How can a small protein cover exposed hydrocarbon on a surface that is also studded with arginines? Nonpolar side chains gain from being shielded from water, whereas charged ones need either water or a polar partner. This site, on a DNA-binding transcriptional regulator of the ArsR family, presents both kinds to a 74-residue minibinder.

The target sequence is: MVYRIHFTVDDLARTRVSSCSLPLMELSAAVRTLQQRGHAGRFGAWRRRALADLRPEARMVLELIRTRRWAPDFLTRADAGSPEEVLERVRATPRSRIRGDLAHVAADWPLPSWARQLADDRELFRRLCDSLDHTFSVLLSPHWQQITSNATAEEGMRMRQALTGGMEHLLTTANPHCVRWSAPVLEVTMASGLDGDLHLEGRGLLLVPSYFGPKWSAVCTASQPQPVLTYPAHSLWDGSELRGGSGPWGGSGPWDGSGPWDGSSPGDGRSRVAPSPQAERHRAPPSALVALLGPTRAAVLSAVAEHPGCSTNELALLTGVAPSNASRHATTLRGAGLVRTVRYRNTALHTVTSLGTTLLDSPRGLPGG

The starting binder is: GRRRFRIWMLRFEDDDGDEEPEPLIWIEELPPDPDDPDDPDDPGDPDTAFRILFRVLREMVASPDPFSEVTFYV

In silico complex, binder last:
Amino acid sequence: MVYRIHFTVDDLARTRVSSCSLPLMELSAAVRTLQQRGHAGRFGAWRRRALADLRPEARMVLELIRTRRWAPDFLTRADAGSPEEVLERVRATPRSRIRGDLAHVAADWPLPSWARQLADDRELFRRLCDSLDHTFSVLLSPHWQQITSNATAEEGMRMRQALTGGMEHLLTTANPHCVRWSAPVLEVTMASGLDGDLHLEGRGLLLVPSYFGPKWSAVCTASQPQPVLTYPAHSLWDGSELRGGSGPWGGSGPWDGSGPWDGSSPGDGRSRVAPSPQAERHRAPPSALVALLGPTRAAVLSAVAEHPGCSTNELALLTGVAPSNASRHATTLRGAGLVRTVRYRNTALHTVTSLGTTLLDSPRGLPGG
Amino acid sequence: GRRRFRIWMLRFEDDDGDEEPEPLIWIEELPPDPDDPDDPDDPGDPDTAFRILFRVLREMVASPDPFSEVTFYV
């Protein structure tokens, strides 16, 4: 499925590269990237920090913006401006726009049941806007100054490419994985599989860098004065730049990737000195989890997470219980899908599952409290 | 009232669809429900609480809906 953007001769001359990123389009890209396991070297540390800092207020946004589905247009607008201004404009979205955008998305996938009331329930829509503010504050606010600075540099580099090789060269190279120039048509493969035609009719196209969308381009057809196409910007990630030493891949993170499936984010061991504060700080399980598991079973789960591949006898030593008790708890945890056990040379070796790791890392406290 | 808990789960997708995605889970204890009568004779059995948690997690993982939220008592 391919989306086709049709250029006239005037459209090439009127195609530009933006000097800024667009807050809602970046947020949509970041939410989609958060929900995927790909690009771990580039986004692993950022993803781990985000998951630790997101509160349940983010749920509404995470449920509406899916990796390969249409999102409501009022959440993904190509509005320019500061994040505060742009997010405030979302709060003013007319009811008819909300209803129309949701009806359009419902043609692609079944929306969450609560979303059907967004156009008719002002308090619910306000809660969605609060969700948007919170999600932006966690995913993007720590990086927004650097994104803004780098977008200016990106414009300069792209304009030099256009002066040297022409605008068609720029279109060919902006996102070669998903965007193909077949003059006079720009063919865009989008994550949602959107198929259709856009005729620029002399308006040209605005190319906007996206730092949190590493693969896909997004199109906004209703933007003024001209349609927008996002493209993956040159990477910002090296080990220190996005947050002054808290690199996206890395060993800066408070978590350590000690979970059994996590093969460890490669950057942690290489992010200098493995100051893996998260790896060396053994987090106590959340109090809610301890209450539900009981103190001994919670201790067993924590010990498996801390010592991947440990035997049942090692569990007994680590938790201070008899081997039969350690075995019983490991068995119940395995039956619940929190622990995985493999046999190697007659020894049972235990690792924590991704479900178990996520429960151990669940944030403490009340939502939004 | 009885102790009350909430779990929210979002199951993620791989781009390729080849591997089971890592879920995002929030688990929390909720304030006492003012409409739930006290049960002074139920001291909160850890094995009962775990069996309830296990049933809840199994159902959430098996759900065709990638999003689920369950509030439950122990």

Every structure and effect described here is computed rather than measured, and rests on how a structure prediction model rates the interface. Each mutant carries replacements in the binder and is compared with the incumbent, the best design so far.

We begin with L57->E + F72->I. In the binder's helix, L57 grazes target L359, while F72 in the third strand rests on target L292. Predicted binding is weaker, and the mutant has no reliable pose. A charge in nonpolar surroundings or the loss of an aromatic ring could be responsible.

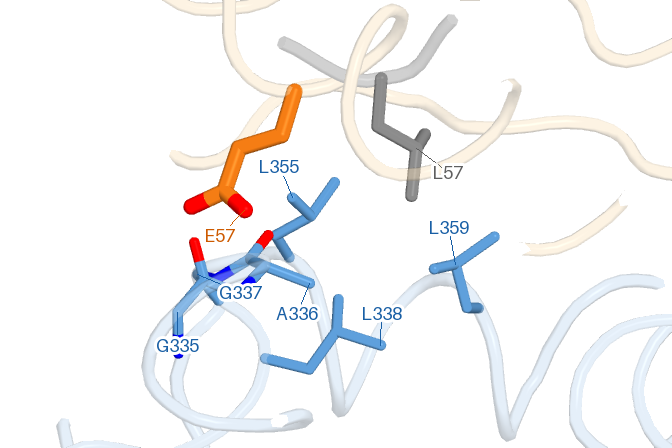
L57->E is overlaid on the earlier pose near target L338, L355 and L359, with the old side chain gray, the new one orange and target residues blue. Each close-up shows one of several predicted models, with close polar atoms joined by dashes; some don't hold up in repeat predictions, and the text doesn't count them.

E28->L alters a second-strand glutamate that only brushes target A288 and L366. This mutant is expected to be a weaker binder. It cannot be placed with confidence, and those faint contacts do not explain the loss.

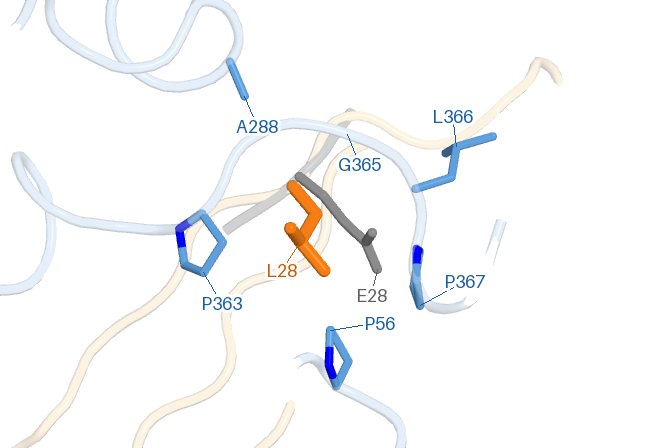
E28->L is overlaid on the earlier pose near target A288 and L366.

In A49->Q + V74->E, both original residues lie against target L292. Predicted binding is much weaker. No dependable pose emerges, but two larger, polar side chains are plausibly poor company for a leucine. Their separate effects are unknown.

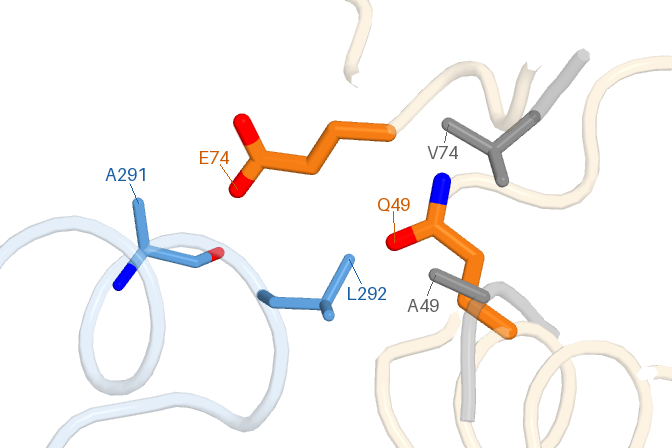
A49->Q + V74->E is shown with target A291 and L292.

R3->M changes a loop residue in glancing contact with target A291. The mutant is predicted to bind more weakly. Methionine makes the same marginal contact, but target L292 loses its packing with binder A49 and its backbone hydrogen bond with binder F50, suggesting an indirect disturbance of the helix.

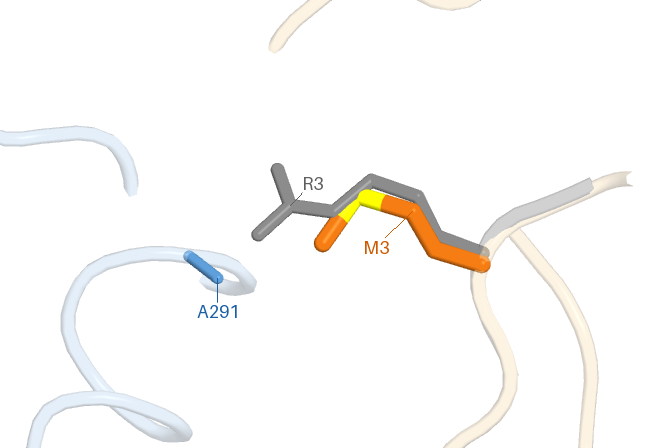
R3->M appears beside target A291, with the old binder overlaid on the new pose.

P23->Y replaces a second-strand proline that scarcely reaches target T358. Predicted binding is much stronger, and this becomes the incumbent. Tyrosine packs against target L355 and T358, while binder E20 gains a salt bridge to target R340 and a hydrogen bond to the backbone of target S354. The larger side chain probably helps, as may restoring the backbone NH that proline lacks.

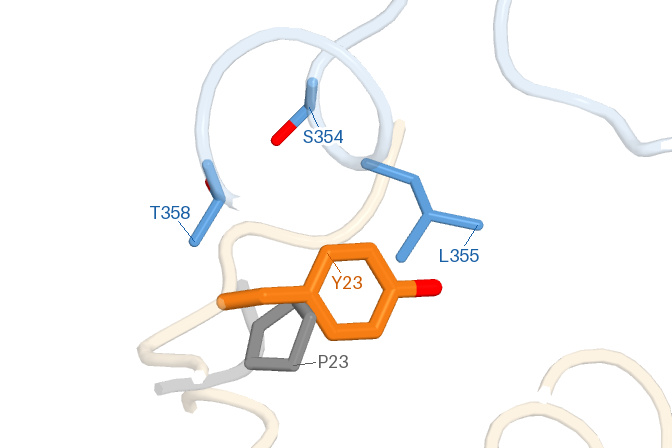
P23->Y is shown with target S354, L355 and T358.

F12->H acts on a loop residue now nestled among target L34, Q35, R37 and L51. Predicted binding is about the same, so the incumbent stays. Histidine merely skims target L34, Q36 and R37, which suggests that the phenylalanine's packing is dispensable.

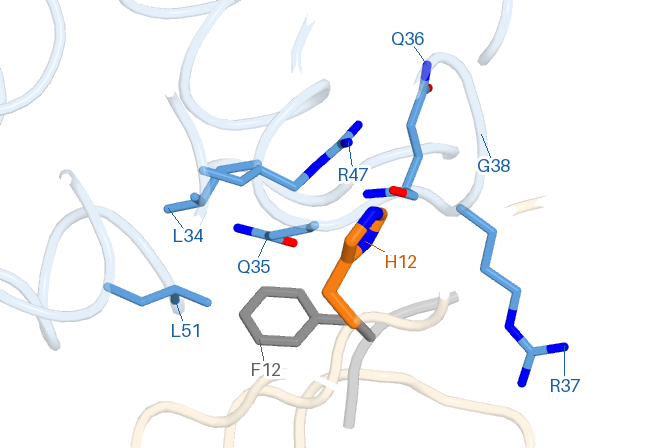
F12->H is shown among target L34, Q35, R37 and L51.

Next is D15->E + F67->Y. Loop residue D15 grazes target G38, and third-strand F67 lies on target L62, E63 and R66. There is little change in predicted binding. E15 finds no steady partner, while Y67 trades target L62 for a hydrogen bond to target Q35. That bond may repay only the cost of displacing water.

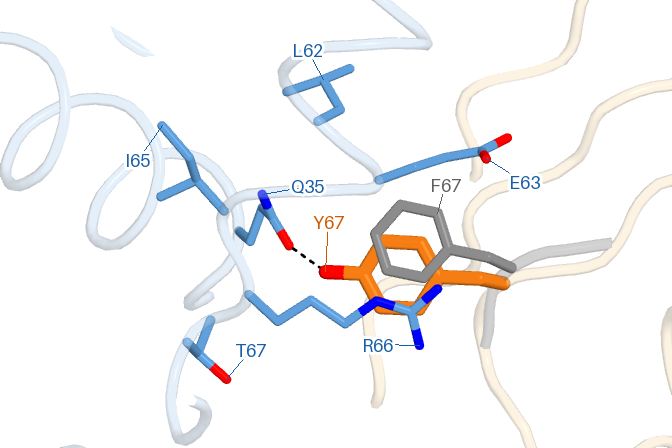
F67->Y is shown with target Q35, L62, E63 and R66.

Y23->F removes the hydroxyl from the ring resting on target L355 and T358. The mutant is expected to bind about as well as the incumbent, although phenylalanine only brushes T358. The earlier gain therefore seems not to need the hydroxyl, and may owe much to removing proline.

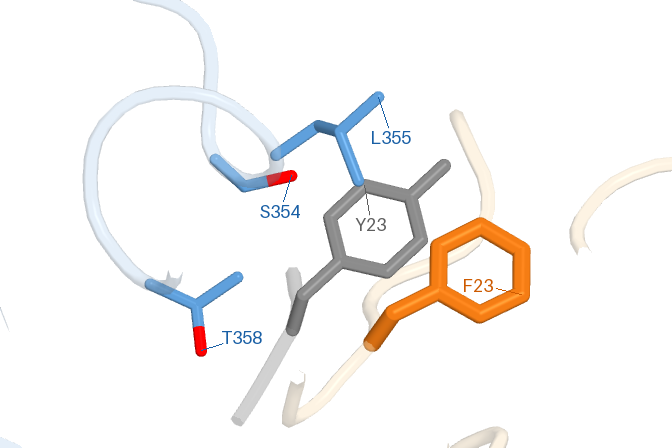
Y23->F appears beside target S354, L355 and T358.

P46->Q + F67->Q changes a helix proline lightly touching target L292 and R297, along with the ring on target L62, E63 and R66. Predicted binding holds level. Q46 hydrogen-bonds to the backbone of target G294, and Q67 to target Q35 and the L62 backbone. Polar contacts may be compensating for lost packing.

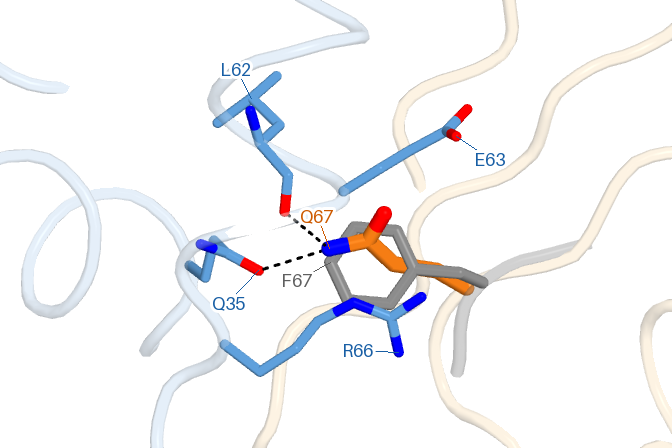
F67->Q is shown with target Q35, L62, E63 and R66.

L24->Y + W26->Y alters the second strand, where L24 meets target L51 and W26 spreads across target L54, R55, P56, R59, L62 and P363. The prediction is essentially unchanged. Y24 keeps L51 and adds a hydrogen bond to the target's L54 backbone, while Y26 covers a smaller patch at target P56, P363 and G365. A gain could be masking a loss.

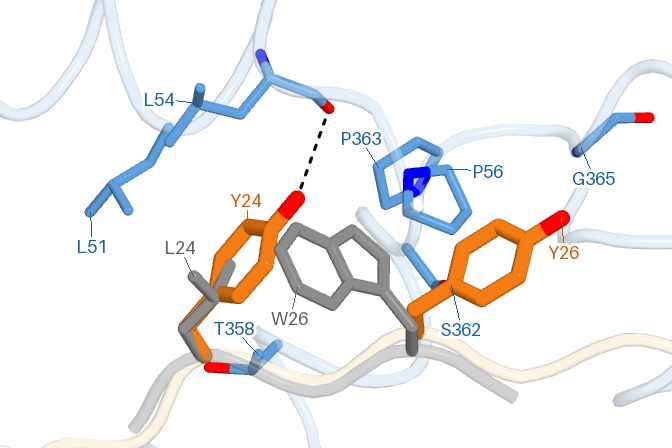
L24->Y + W26->Y is shown with target L51, L54, P56 and P363.

F50->A + V61->A trims two helix residues. F50 contacts target L293, R297, T332, L333 and A336, whereas V61 just reaches target L355. The mutant is predicted to bind about as tightly as the incumbent. A50 retains only the backbone hydrogen bond to target L292, and A61 has no lasting contact. The ring may contribute less than its many neighbors imply, or new contacts from binder I25 may compensate.

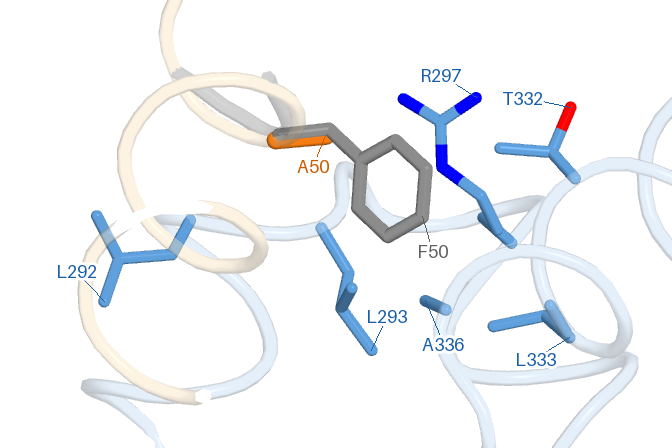
F50->A is shown among target L293, R297, T332, L333 and A336.

D65->Y replaces a loop aspartate that forms a salt bridge with target R66. Predicted binding hardly moves. Tyrosine finds no stable partner, so the bridge appears to be worth little, as is common for ion pairs exposed to water.

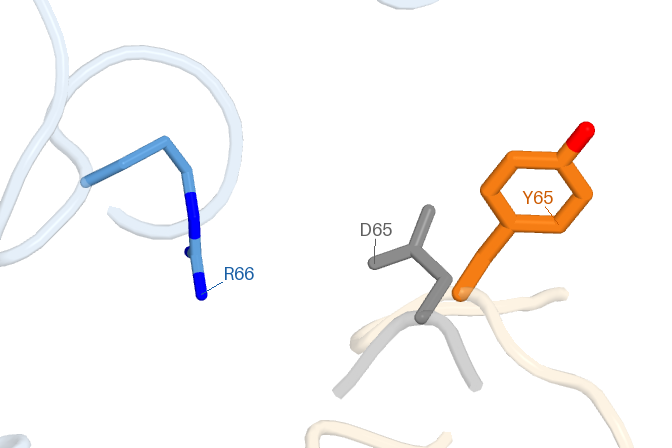
D65->Y appears beside target R66.

D15->E + L24->P revisits the aspartate near target G38 and the leucine on target L51. This mutant is expected to be a far weaker binder. E15 pairs with target R68 and P24 still meets L51, but binder W8 loses its hydrogen bond and packing with target E63. Because E15 is tolerated in another pairing, suspicion falls on proline distorting the strand, though no mutant tests it alone.

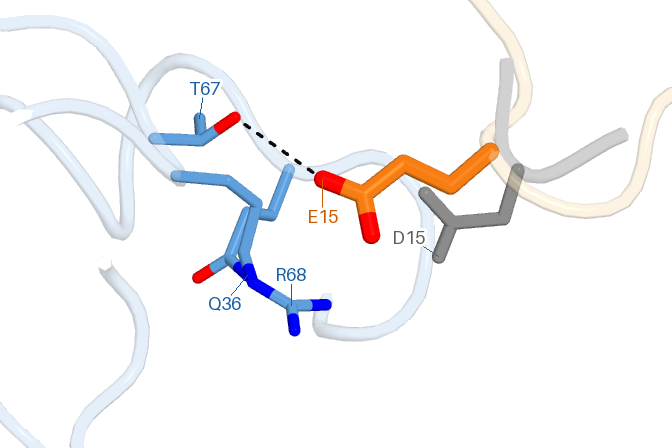
D15->E is shown with target Q36, T67 and R68, with the old binder overlaid on the new pose.

F5->Y adds a hydroxyl to a first-strand ring lying against target A288, A291 and L292. Predicted binding is comparable. Tyrosine keeps A288 and L292, apparently enough to do the same job. The incumbent still carries only P23->Y.

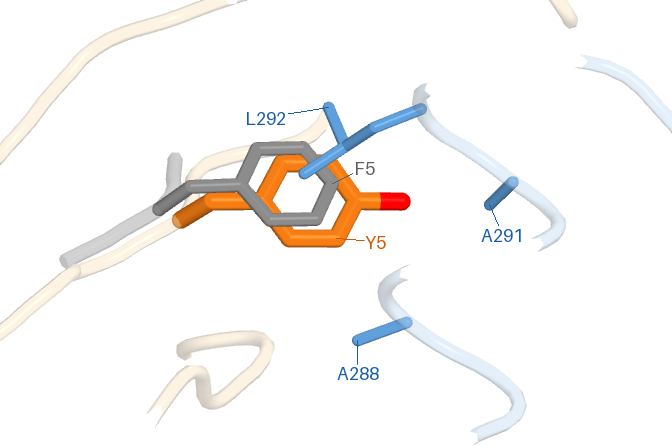
F5->Y is shown with target A288, A291 and L292.

I27->L + F50->S changes a second-strand residue on target A288, L289 and L292, together with the helix ring that contacts target L293, R297 and their neighbors. The mutant is predicted to bind more tightly, and both replacements enter the incumbent. L27 keeps the old contacts, including a backbone hydrogen bond to target S362, and adds target L359. S50 gives up the ring's packing but gains hydrogen bonds to target R297 and the L292 backbone. Better nonpolar fit, better polar pairing or both could explain the gain.

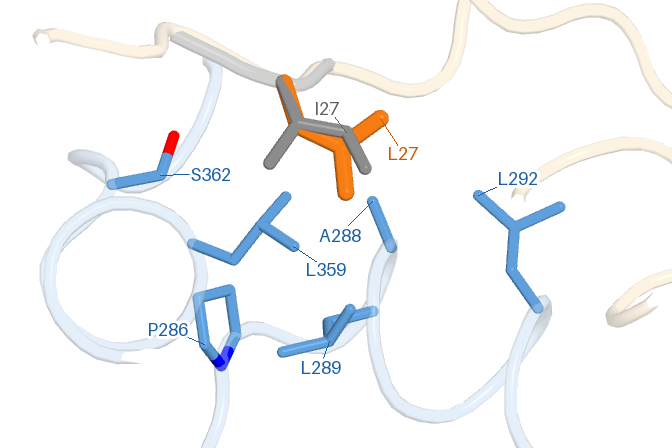
I27->L is shown among target A288, L289, L292, L359 and S362.

L10->F + D47->E enlarges a first-strand leucine that grazes target Q35 and a helix aspartate paired with target R297. Predicted binding is much the same, and neither is kept. F10 packs against Q35 and E47 preserves the salt bridge, so the extra bulk seems to add little.

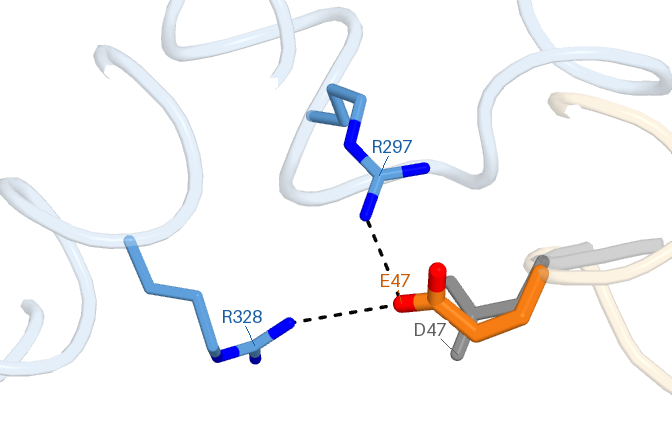
D47->E is shown with target R297 and R328.

The best design overall is P23->Y + I27->L + F50->S, with a confidently modelled interface and much stronger predicted binding than the start.

Its sequence is: GRRRFRIWMLRFEDDDGDEEPEYLIWLEELPPDPDDPDDPDDPGDPDTASRILFRVLREMVASPDPFSEVTFYV

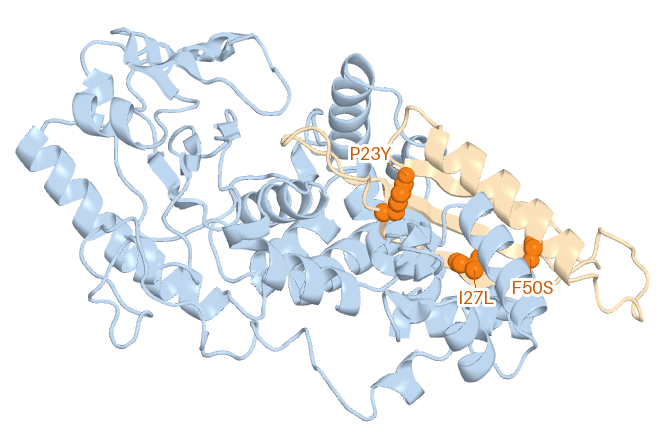
The whole final complex has the target in pale blue, the binder in pale orange and the side chains that differ from the start as orange spheres.

The predictions favor a binder that surrounds target L292 with nonpolar side chains, here F5, L27, A49, L53, F72 and V74. They also favor a second strand that hydrogen-bonds through its backbone to target S354, T358 and S362, with an aromatic residue at binder position 23. Leucine at 27 and a small hydrogen-bonding serine at 50 are favored as a pair. Binder W8 and W26 supply broad rings around target R59, and acidic residues meet target R37, R47, R297 and R340, though most of these contacts are not tested individually. Binder positions 12, 65 and 67 accept quite different chemistry.

The changes to avoid, on these predictions, are proline at binder position 23 and probably 24, the paired polar replacements at 49 and 74, and a charge at 57 combined with loss of the ring at 72. Binder R3 and E28 are also best retained, since nonpolar replacements weaken predicted binding even though both start at the fringe of the interface.